Antibody Fv design against a DUF982 domain-containing protein

The target was a DUF982 domain-containing protein from the Rhizobium/Agrobacterium group: MKWHTSHQFPALWLVVRSGERYRVIKTVRDAAVTLISDWPSDDGEEYVMAIRACLDALNDVIPAEAAREALIRAAAEERILYISVIG

The starting Fv, with VH and VL each numbered sequentially: VH: EVQLVQSGAEVKKPGSSVKVSCKASGGTFRDYIYSWVRQAPGQGLEWMGAILLILETINYAQKFQGRVTITADESTSTAYMELSSLRSEDTAVYYCARGNPINHVLDYWGQGTLVTVSS VL: NFMLTQPHSVSESPGKTVTISCTRSSGNIENFYVQWYQQRPGSAPTTVIYENTKRPSGVPDRFSGSIDSSSNSASLTISGLKTEDEADYYCQSYDRSSNRIIFGGGTKLTVL

Predicted complex (target, then binder):
């Protein structure tokens, strides 16, 4: 039986400026897509590290939680507000 | 060594479809963006769309929405682009190019596939 | 959505310096990477500048890239022009709002 690693983590609510008030991020894939498609810039140091962390997590090199933490640092770099959901 | 090898030139009639292949060697196929870029004679580069398997995303240029279908087969490391309802203005060289999902640079290009649409 | 606008053609003598501009129509260019490609006749494009200012291995240091926030433009500068630099040059950036790659219209460089 294959064992699905869904690459899930506790939800993170980001307030993004793409015409929506917030985006709910629950998976590494959601994080990566948000970084690529809905970020204010593409040259921030934490932005680059977050995309790399997401790709590494999707390839099972690092845990999903490490990608989540990298996304939080990228949000802080752009002063994007976030709400952390604690289980 | 990264190489992108495309299928051979094609001559097509108006109204038909063409499907161009792009076989990648070197590197992990699913980690990179595979873009399709065409160039009509004497014209500039025109991005058509791209696929990124690791994120399960496919994106198309607005101009080609509804006529272009981009797919990939990870088991053969091959990307495909199919353009339907061909017209004479679709005569162009069609390139595949591998992109970096972080900075979106197209760092490797196939040799190009000439598609000629004529009656 | 944005456009990247380049001059249609530029020309300059061997040994001189040329600058090719790439103006972004909306959004702040300093927040996004700009790539530059060289395309010689009959060949696929090759990267000469990536991430605004960086040169791939094998690209001569007489090629340089820069960003000007005040004009919202990127520039490719080629010093010590050689006849082999005669080619078409394209700038490129990524449009996050539509998830699309945007090319400039291209600039034909003639070395006379």
């Amino acid at each position: 039986m294959k064992w699905h690693t869904s690459h899930q983590f506790p939800a993170l609510w980001l307030v993004v400026r793409s015409g929506e008030r917030y985006r709910v991020i629950k998976t590494v894939r959601d994080a990566a897509v948000t970084l690529i498609s809905d970020w204010p810039s593409d040259d921030g140091e934490e932005y680059v590290m977050a995309i790399r962390a997401c790709l590494d997590a999707l390839n099972d090199v690092i845990p999903a939680e490490a990608a989540r933490e990298a996304l939080i640092r990228a949000a802080a770099e752009e002063r994007i507000l976030y709400i952390s959901v604690i289980g | 060594e990264v190489q992108l090898v495309q299928s051979g030139a094609e001559v097509k009639k108006p109204g038909s479809s063409v499907k161009v292949s792009c076989k990648a060697s070197g590197g992990t196929f699913r980690d990179y963006i595979y873009s399709w870029v065409r160039q009509a004679p004497g014209q500039g580069l025109e991005w058509m769309g791209a696929i990124l398997l690791i994120l399960e995303t496919i994106n198309y240029a607005q101009k080609f929405q509804g006529r272009v279908t981009i797919t990939a087969d990870e088991s053969t490391s091959t990307a495909y682009m199919e353009l339907s309802s061909l017209r004479s203005e679709d005569t162009a060289v069609y390139y595949c190019a591998r992109g970096n999902p972080i900075n979106h640079v197209l760092d490797y290009w196939g040799q190009g596939t000439l598609v000629t649409v004529s009656s | 959505n944005f456009m990247l606008t380049q001059p249609h053609s530029v020309s300059e003598s061997p040994g001189k310096t040329v600058t090719i501009s790439c103006t972004r129509s909306s959004g702040n260019i300093e927040n996004f990477y700009v790539q530059w490609y060289q395309q010689r006749p009959g060949s696929a494009p090759t990267t000469v500048i990536y991430e605004n200012t960086k040169r791939p291995s094998g690209v001569p240091d007489r090629f340089s890239g820069s960003i000007d926030s005040s004009s919202n433009s990127a520039s490719l500068t080629i010093s010590g022009l050689k006849t082999e630099d005669e080619a078409d040059y394209y700038c490129q950036s990524y449009d996050r709002s539509s998830n699309r790659i945007i090319f400039g219209g291209g600039t034909k460089l003639t070395v006379l």

All structures and binding outcomes described here were computed, and none was measured in an assay.

The first mutant was VL Y33H. Tyr33 lay against target Asp42 and Asp43, its backbone hydrogen-bonded to Asp42. Predicted binding went up, and this became the current lead. His33 kept the same contacts, while VH Arg30 lost a hydrogen bond to the target Leu58 backbone, so the contacts did not explain the gain.

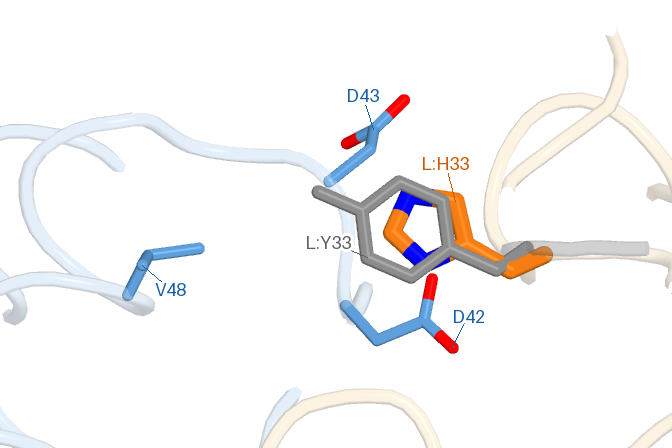
VL Y33H beside target Asp42 and Asp43, with the old side chain gray, the new one orange and target residues blue. Throughout, dashed lines are the polar contacts of just the one model drawn; the discussion ignores those that don't recur across predictions.

VH D31N + I54G was combined with VL H33Y + Y94W. On the target, VH Asp31 hydrogen-bonded to Asn59, VH Ile54 touched Leu55 and Leu58, VL His33 met Asp42 and Asp43, and VL Tyr94 touched Ile36. The mutant showed a large loss in predicted affinity relative to the current lead. It could not be placed reliably. Removing the Ile54 side chain may have cost hydrophobic packing, but its effect was not isolated.

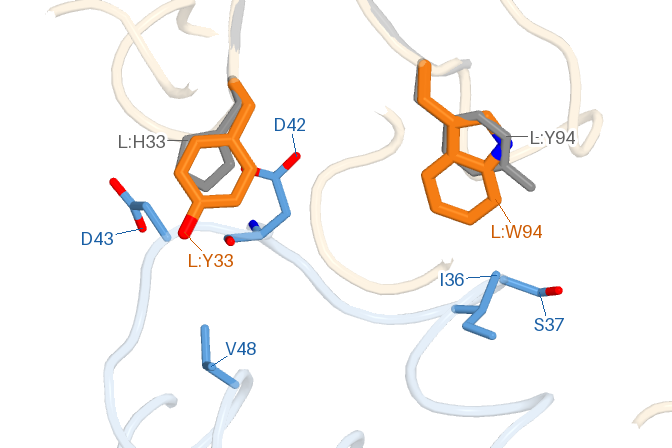
VL H33Y + Y94W, overlaid on the earlier pose, near target Ile36, Asp42 and Asp43.

VH D31Y + L55I + E56S came with VL R96F. VH Asp31 bonded to target Asn59, the VH Leu55 and Glu56 backbones bonded to target Arg29, and VH Leu55 touched target Ala32. VL Arg96 hydrogen-bonded to target Tyr47 and the Leu35 and Ile36 backbone, and rested against Trp39. Modelled binding deteriorated sharply, with no dependable pose. Phenylalanine cannot supply arginine's hydrogen bonds, one possible cause among the four changes.

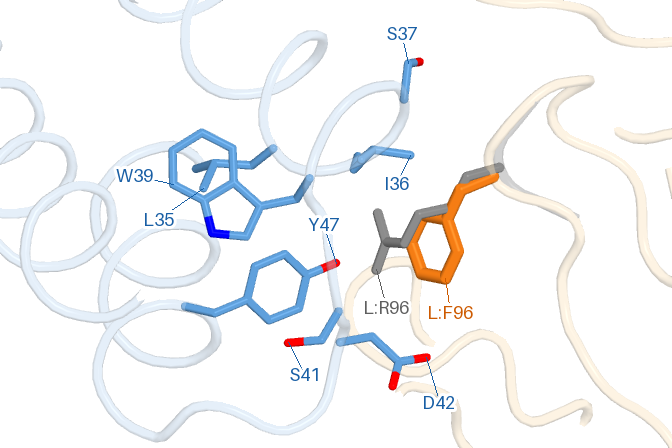
VL R96F, overlaid on the earlier pose, near target Leu35, Ile36, Trp39 and Tyr47.

VL F32L replaced a CDR-L1 ring that lay along the target loop at Pro40, Ser41 and Asp42. Predicted binding went down. Leu32 made no lasting contact, neighboring VL Asn31 lost its hold on target Ser41 and Asp42, and VH Leu55 lost its bond to target Arg29. Leucine probably lacked the reach to engage this loop.

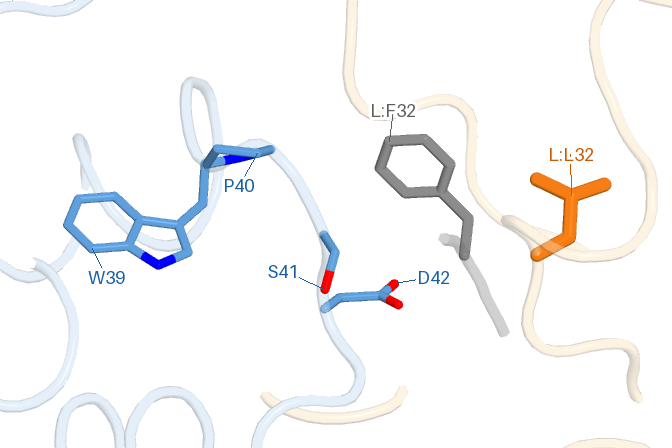
VL F32L beside target Pro40, Ser41 and Asp42.

VH L55W altered the CDR-H2 leucine that touched target Ala32 and bonded through its backbone to Arg29. The change brought a large loss in computed affinity. Trp55 reached target Ala32, Ile36 and Ile51, and VH Pro101 also met Ile51. These added contacts did not account for the loss, though the bulky ring may have altered how the loop sat against the target's helices.

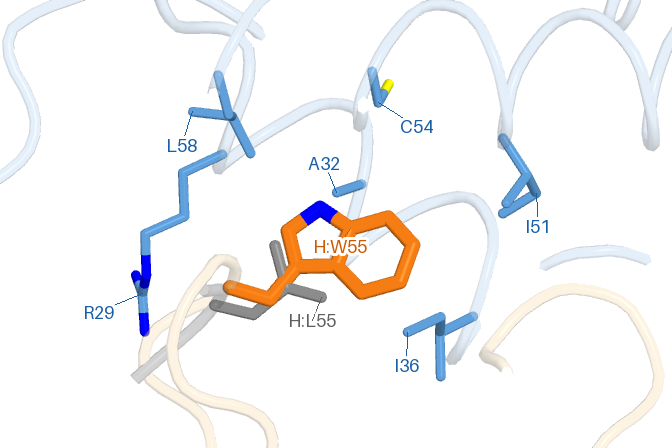
VH L55W among target Arg29, Ala32, Ile36 and Ile51.

VH R30S + T57S was paired with VL F32L + Y94E. VH Arg30 bonded to target Asn59, VH Thr57 grazed target Arg29, VL Phe32 covered target Pro40 to Asp42, and VL Tyr94 touched target Ile36. Relative to the current lead, predicted binding deteriorated greatly, and the pose was uncertain. F32L had already hurt alone, and a charge beside the nonpolar Ile36 may have added to the cost.

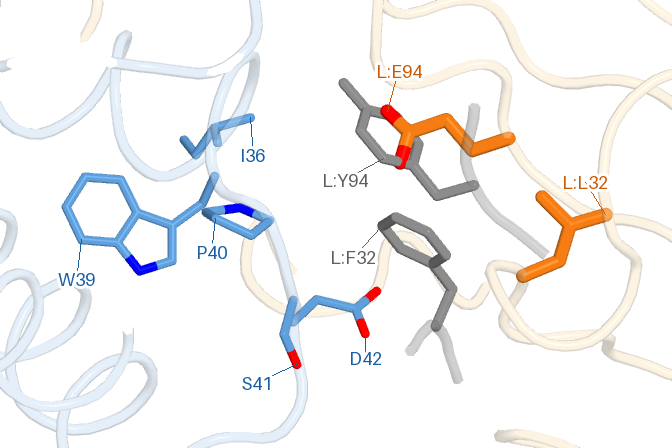
VL F32L + Y94E near target Ile36, Pro40, Ser41 and Asp42.

VH D31L replaced the CDR-H1 aspartate that hydrogen-bonded to target Asn59. Computed binding went down. Leu31 only brushed Asn59, which suggested that the target's amide needed a polar partner rather than a hydrocarbon of similar size.

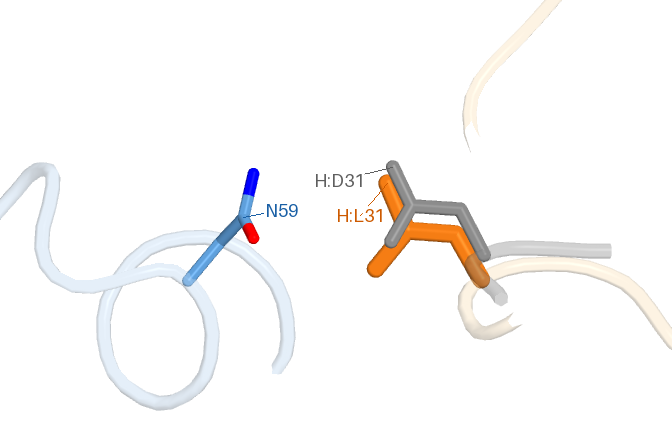
VH D31L beside target Asn59.

VH R30M + D31T + H104I came with VL R96A. VH Arg30 and Asp31 bonded to target Asn59, VH His104 grazed target Ile36, and VL Arg96 engaged target Leu35, Ile36, Trp39 and Tyr47. The mutant showed a large loss in expected affinity. No trustworthy pose emerged. Stripping hydrogen-bonding groups from two parts of the interface was a plausible cause, though no single change could be blamed.

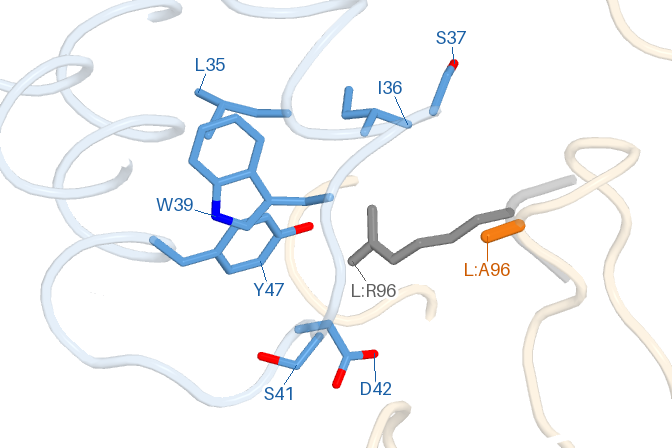
VL R96A, overlaid on the earlier pose, near target Leu35, Ile36, Trp39 and Tyr47.

VH L55Y exchanged the leucine next to target Arg29 and Ala32 for tyrosine. Modelled binding deteriorated sharply. Tyr55 touched target Ala32, Ile36, Leu55 and Leu58. The VH Ile54 backbone gained a bond to target Arg29, but VH Arg30 came close to that same positively charged residue. Together with the tryptophan result, this suggested that large aromatics fitted poorly here, however much surface they reached.

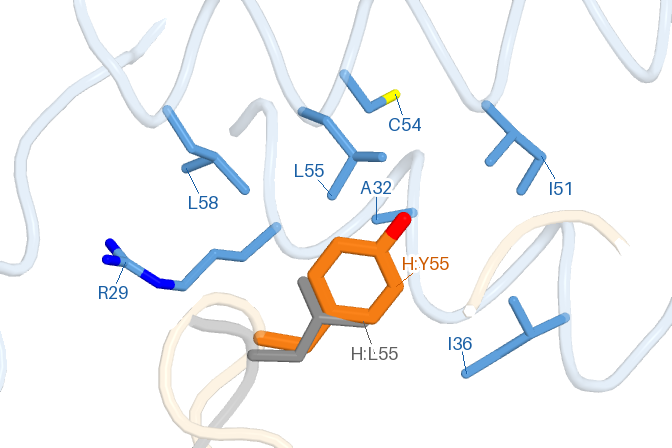
VH L55Y among target Arg29, Ala32, Ile36, Leu55 and Leu58.

VL F32R replaced the ring lying along target Pro40, Ser41 and Asp42. Predicted binding went up, and the change joined VL Y33H in the current lead. Arg32 hydrogen-bonded to the Pro40 backbone and lay against Asp42, forming a salt bridge. VH Arg30 regained its bond to target Leu58, while VH Leu55 lost its bond to target Arg29 and VL Asn31 left target Ser41. A long hydrogen-bond donor appeared to suit this polar loop better than packing alone.

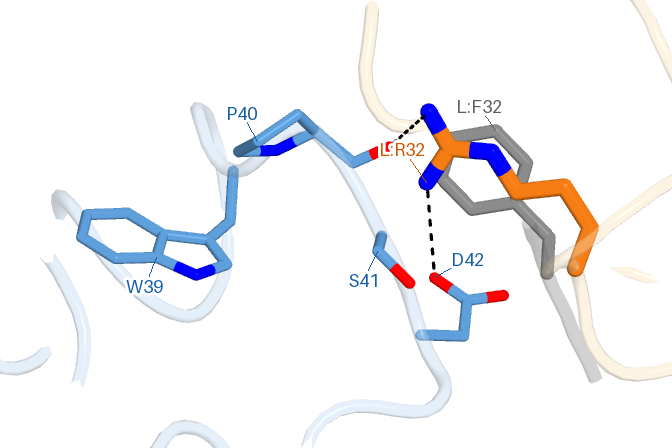
VL F32R beside target Pro40, Ser41 and Asp42.

VH D31N was combined with VL N31K + T53S + R96K. VH Asp31 bonded to target Asn59, VL Asn31 paired backbones with target Asp42, and VL Thr53 had no stable contact. VL Arg96 bonded to target Leu35, Ile36 and Tyr47 and now formed a salt bridge with Asp42. Predicted affinity was about level with the current lead, which was retained. Both residues at position 31 kept their bonds, and Ser53 stayed clear of the target. Lys96 kept the salt bridge and the Leu35 and Tyr47 bonds. Largely conserved chemistry probably explained the tie.

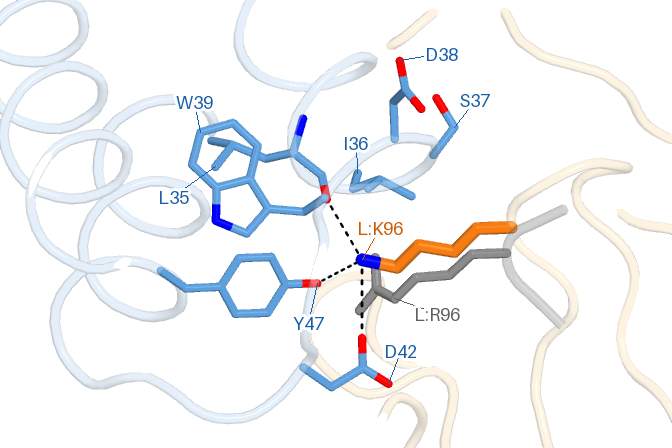
VL R96K among target Leu35, Ile36, Asp42 and Tyr47.

VH D31N + L52M + L53S came with VL N28D. Of the old residues, only VH Asp31 had a steady partner, target Asn59. Modelled binding improved, and all four changes entered the current lead. VH Asn31 kept the bond and Met52 reached target Ile36, while Ser53 and Asp28 made no lasting contact. In CDR-H3, Pro101 settled against Ile36, His104 bonded to that residue's backbone, and the Ile102 backbone bonded to target Tyr47. Some contacts with target Leu58 and Asp42 were lost. Closer enclosure of Ile36 was a likely reason for the gain, but no change could be credited alone.

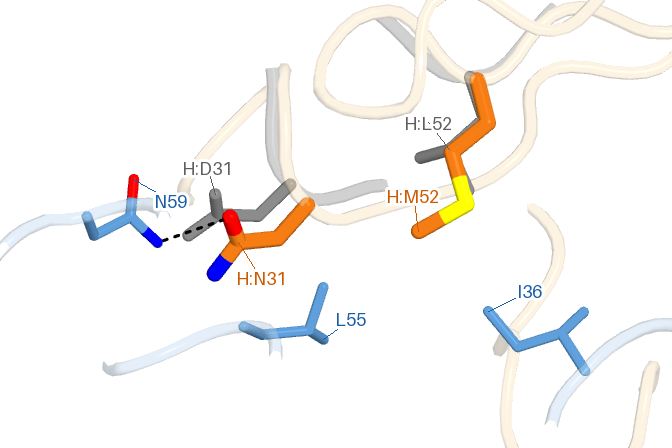
VH D31N + L52M near target Ile36, Leu55 and Asn59.

VL R96K was then made alone. This CDR-L3 arginine bonded to target Tyr47 and the Leu35 and Ile36 backbone, touched Trp39 and paired with Asp42. Predicted binding stayed about the same, and arginine was kept. Lys96 held Leu35, Trp39 and the salt bridge and touched target Ser37, but lacked the Ile36 and Tyr47 bonds. A long, positive side chain seemed to matter more than the exact bonding pattern.

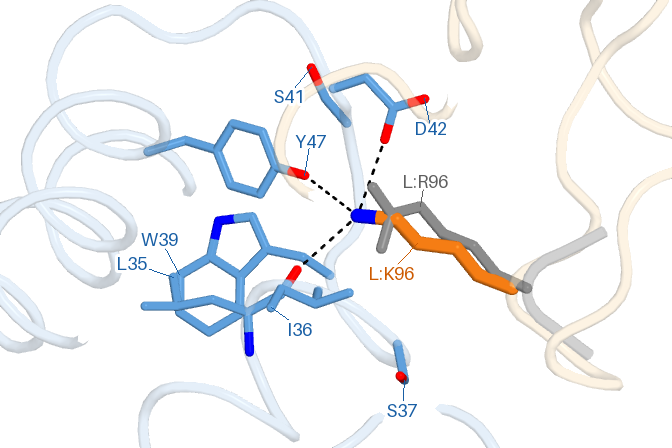
VL R96K among target Leu35, Ser37, Trp39 and Asp42.

VL R32Y replaced an arginine that, in the current lead, held only the target Pro40 backbone. The mutant roughly matched the lead in computed affinity and was not carried forward. Tyr32 made the same hydrogen bond, while VL Arg96 lost its bond to target Tyr47. This suggested that donating to Pro40, which phenylalanine and leucine side chains cannot do, mattered more than charge.

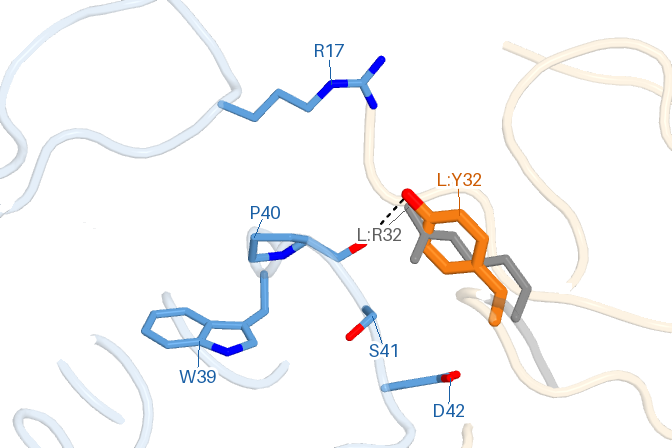
VL R32Y beside target Pro40, Ser41 and Asp42.

VH I54F + L55E + E56N was paired with VL H33Y. On the target, VH Ile54 engaged Arg29, Leu55 and Leu58, VH Leu55 touched Ala32 and Val33, VH Glu56 grazed Arg29, and VL His33 held Asp42 and Asp43. Predicted binding deteriorated greatly. The complex could not be modelled with confidence. Adding bulk and charge against a nonpolar patch may have been responsible, but the changes were not separated.

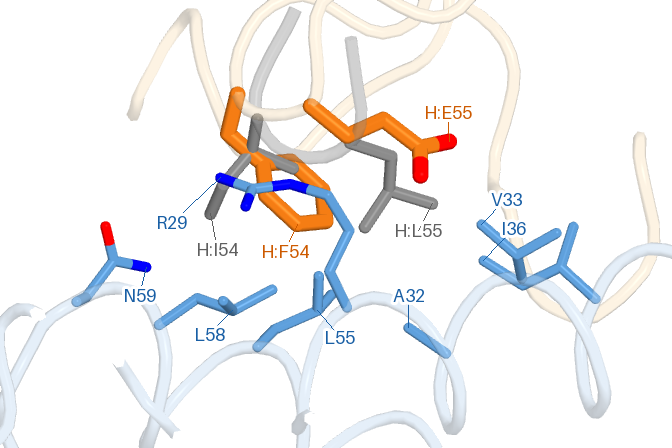
VH I54F + L55E, overlaid on the earlier pose, near target Ala32, Val33, Leu55 and Leu58.

VL N99S shortened a CDR-L3 residue that hydrogen-bonded to target Ser37. Expected binding stayed about level, and the current lead was kept. Ser99 hardly reached Ser37, but VL Tyr94 gained a hydrogen bond to it, which may have compensated.

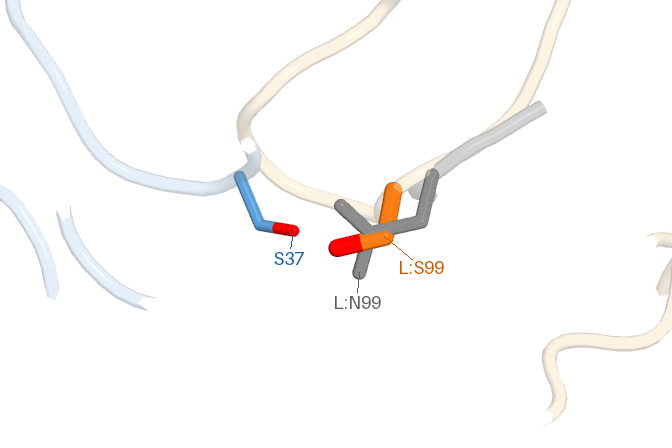
VL N99S beside target Ser37.

The best design overall carried VH D31N + L52M + L53S and VL N28D + F32R + Y33H. It had a confidently modelled interface and was predicted to bind far better than the starting Fv.

Its sequence: VH: EVQLVQSGAEVKKPGSSVKVSCKASGGTFRNYIYSWVRQAPGQGLEWMGAIMSILETINYAQKFQGRVTITADESTSTAYMELSSLRSEDTAVYYCARGNPINHVLDYWGQGTLVTVSS VL: NFMLTQPHSVSESPGKTVTISCTRSSGDIENRHVQWYQQRPGSAPTTVIYENTKRPSGVPDRFSGSIDSSSNSASLTISGLKTEDEADYYCQSYDRSSNRIIFGGGTKLTVL

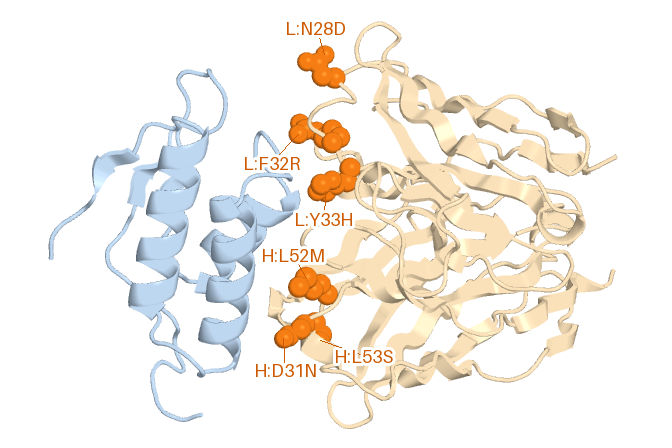
The final complex, with the target pale blue, the binder pale orange and side chains that differ from the start as orange spheres.

Along the target's Trp39 to Asp43 loop, the predictions favored polar VL residues: arginine or lysine at 96 to pair with Asp42 and bond to the nearby helix backbone, a long donor such as arginine or tyrosine at 32 for Pro40, and histidine over tyrosine at 33. VL 99 accepted asparagine or serine. On the target's helices, the favored design used aliphatic VH side chains, with Met52 on Ile36, Ile54 on Leu55 and Leu58, VH Leu55 on Ala32 and Val33, and Ile102 on Val48 and Ile51. Target Asn59 was served by VH Arg30 and by aspartate or asparagine at VH 31.

The predictions disfavored large aromatics at VH 55 and leucine at VH 31 or VL 32. Mutants that removed the charge at VL 96 or replaced VH Arg30, VH Ile54 or VL Tyr94 also had much weaker predicted binding, though each carried other changes as well.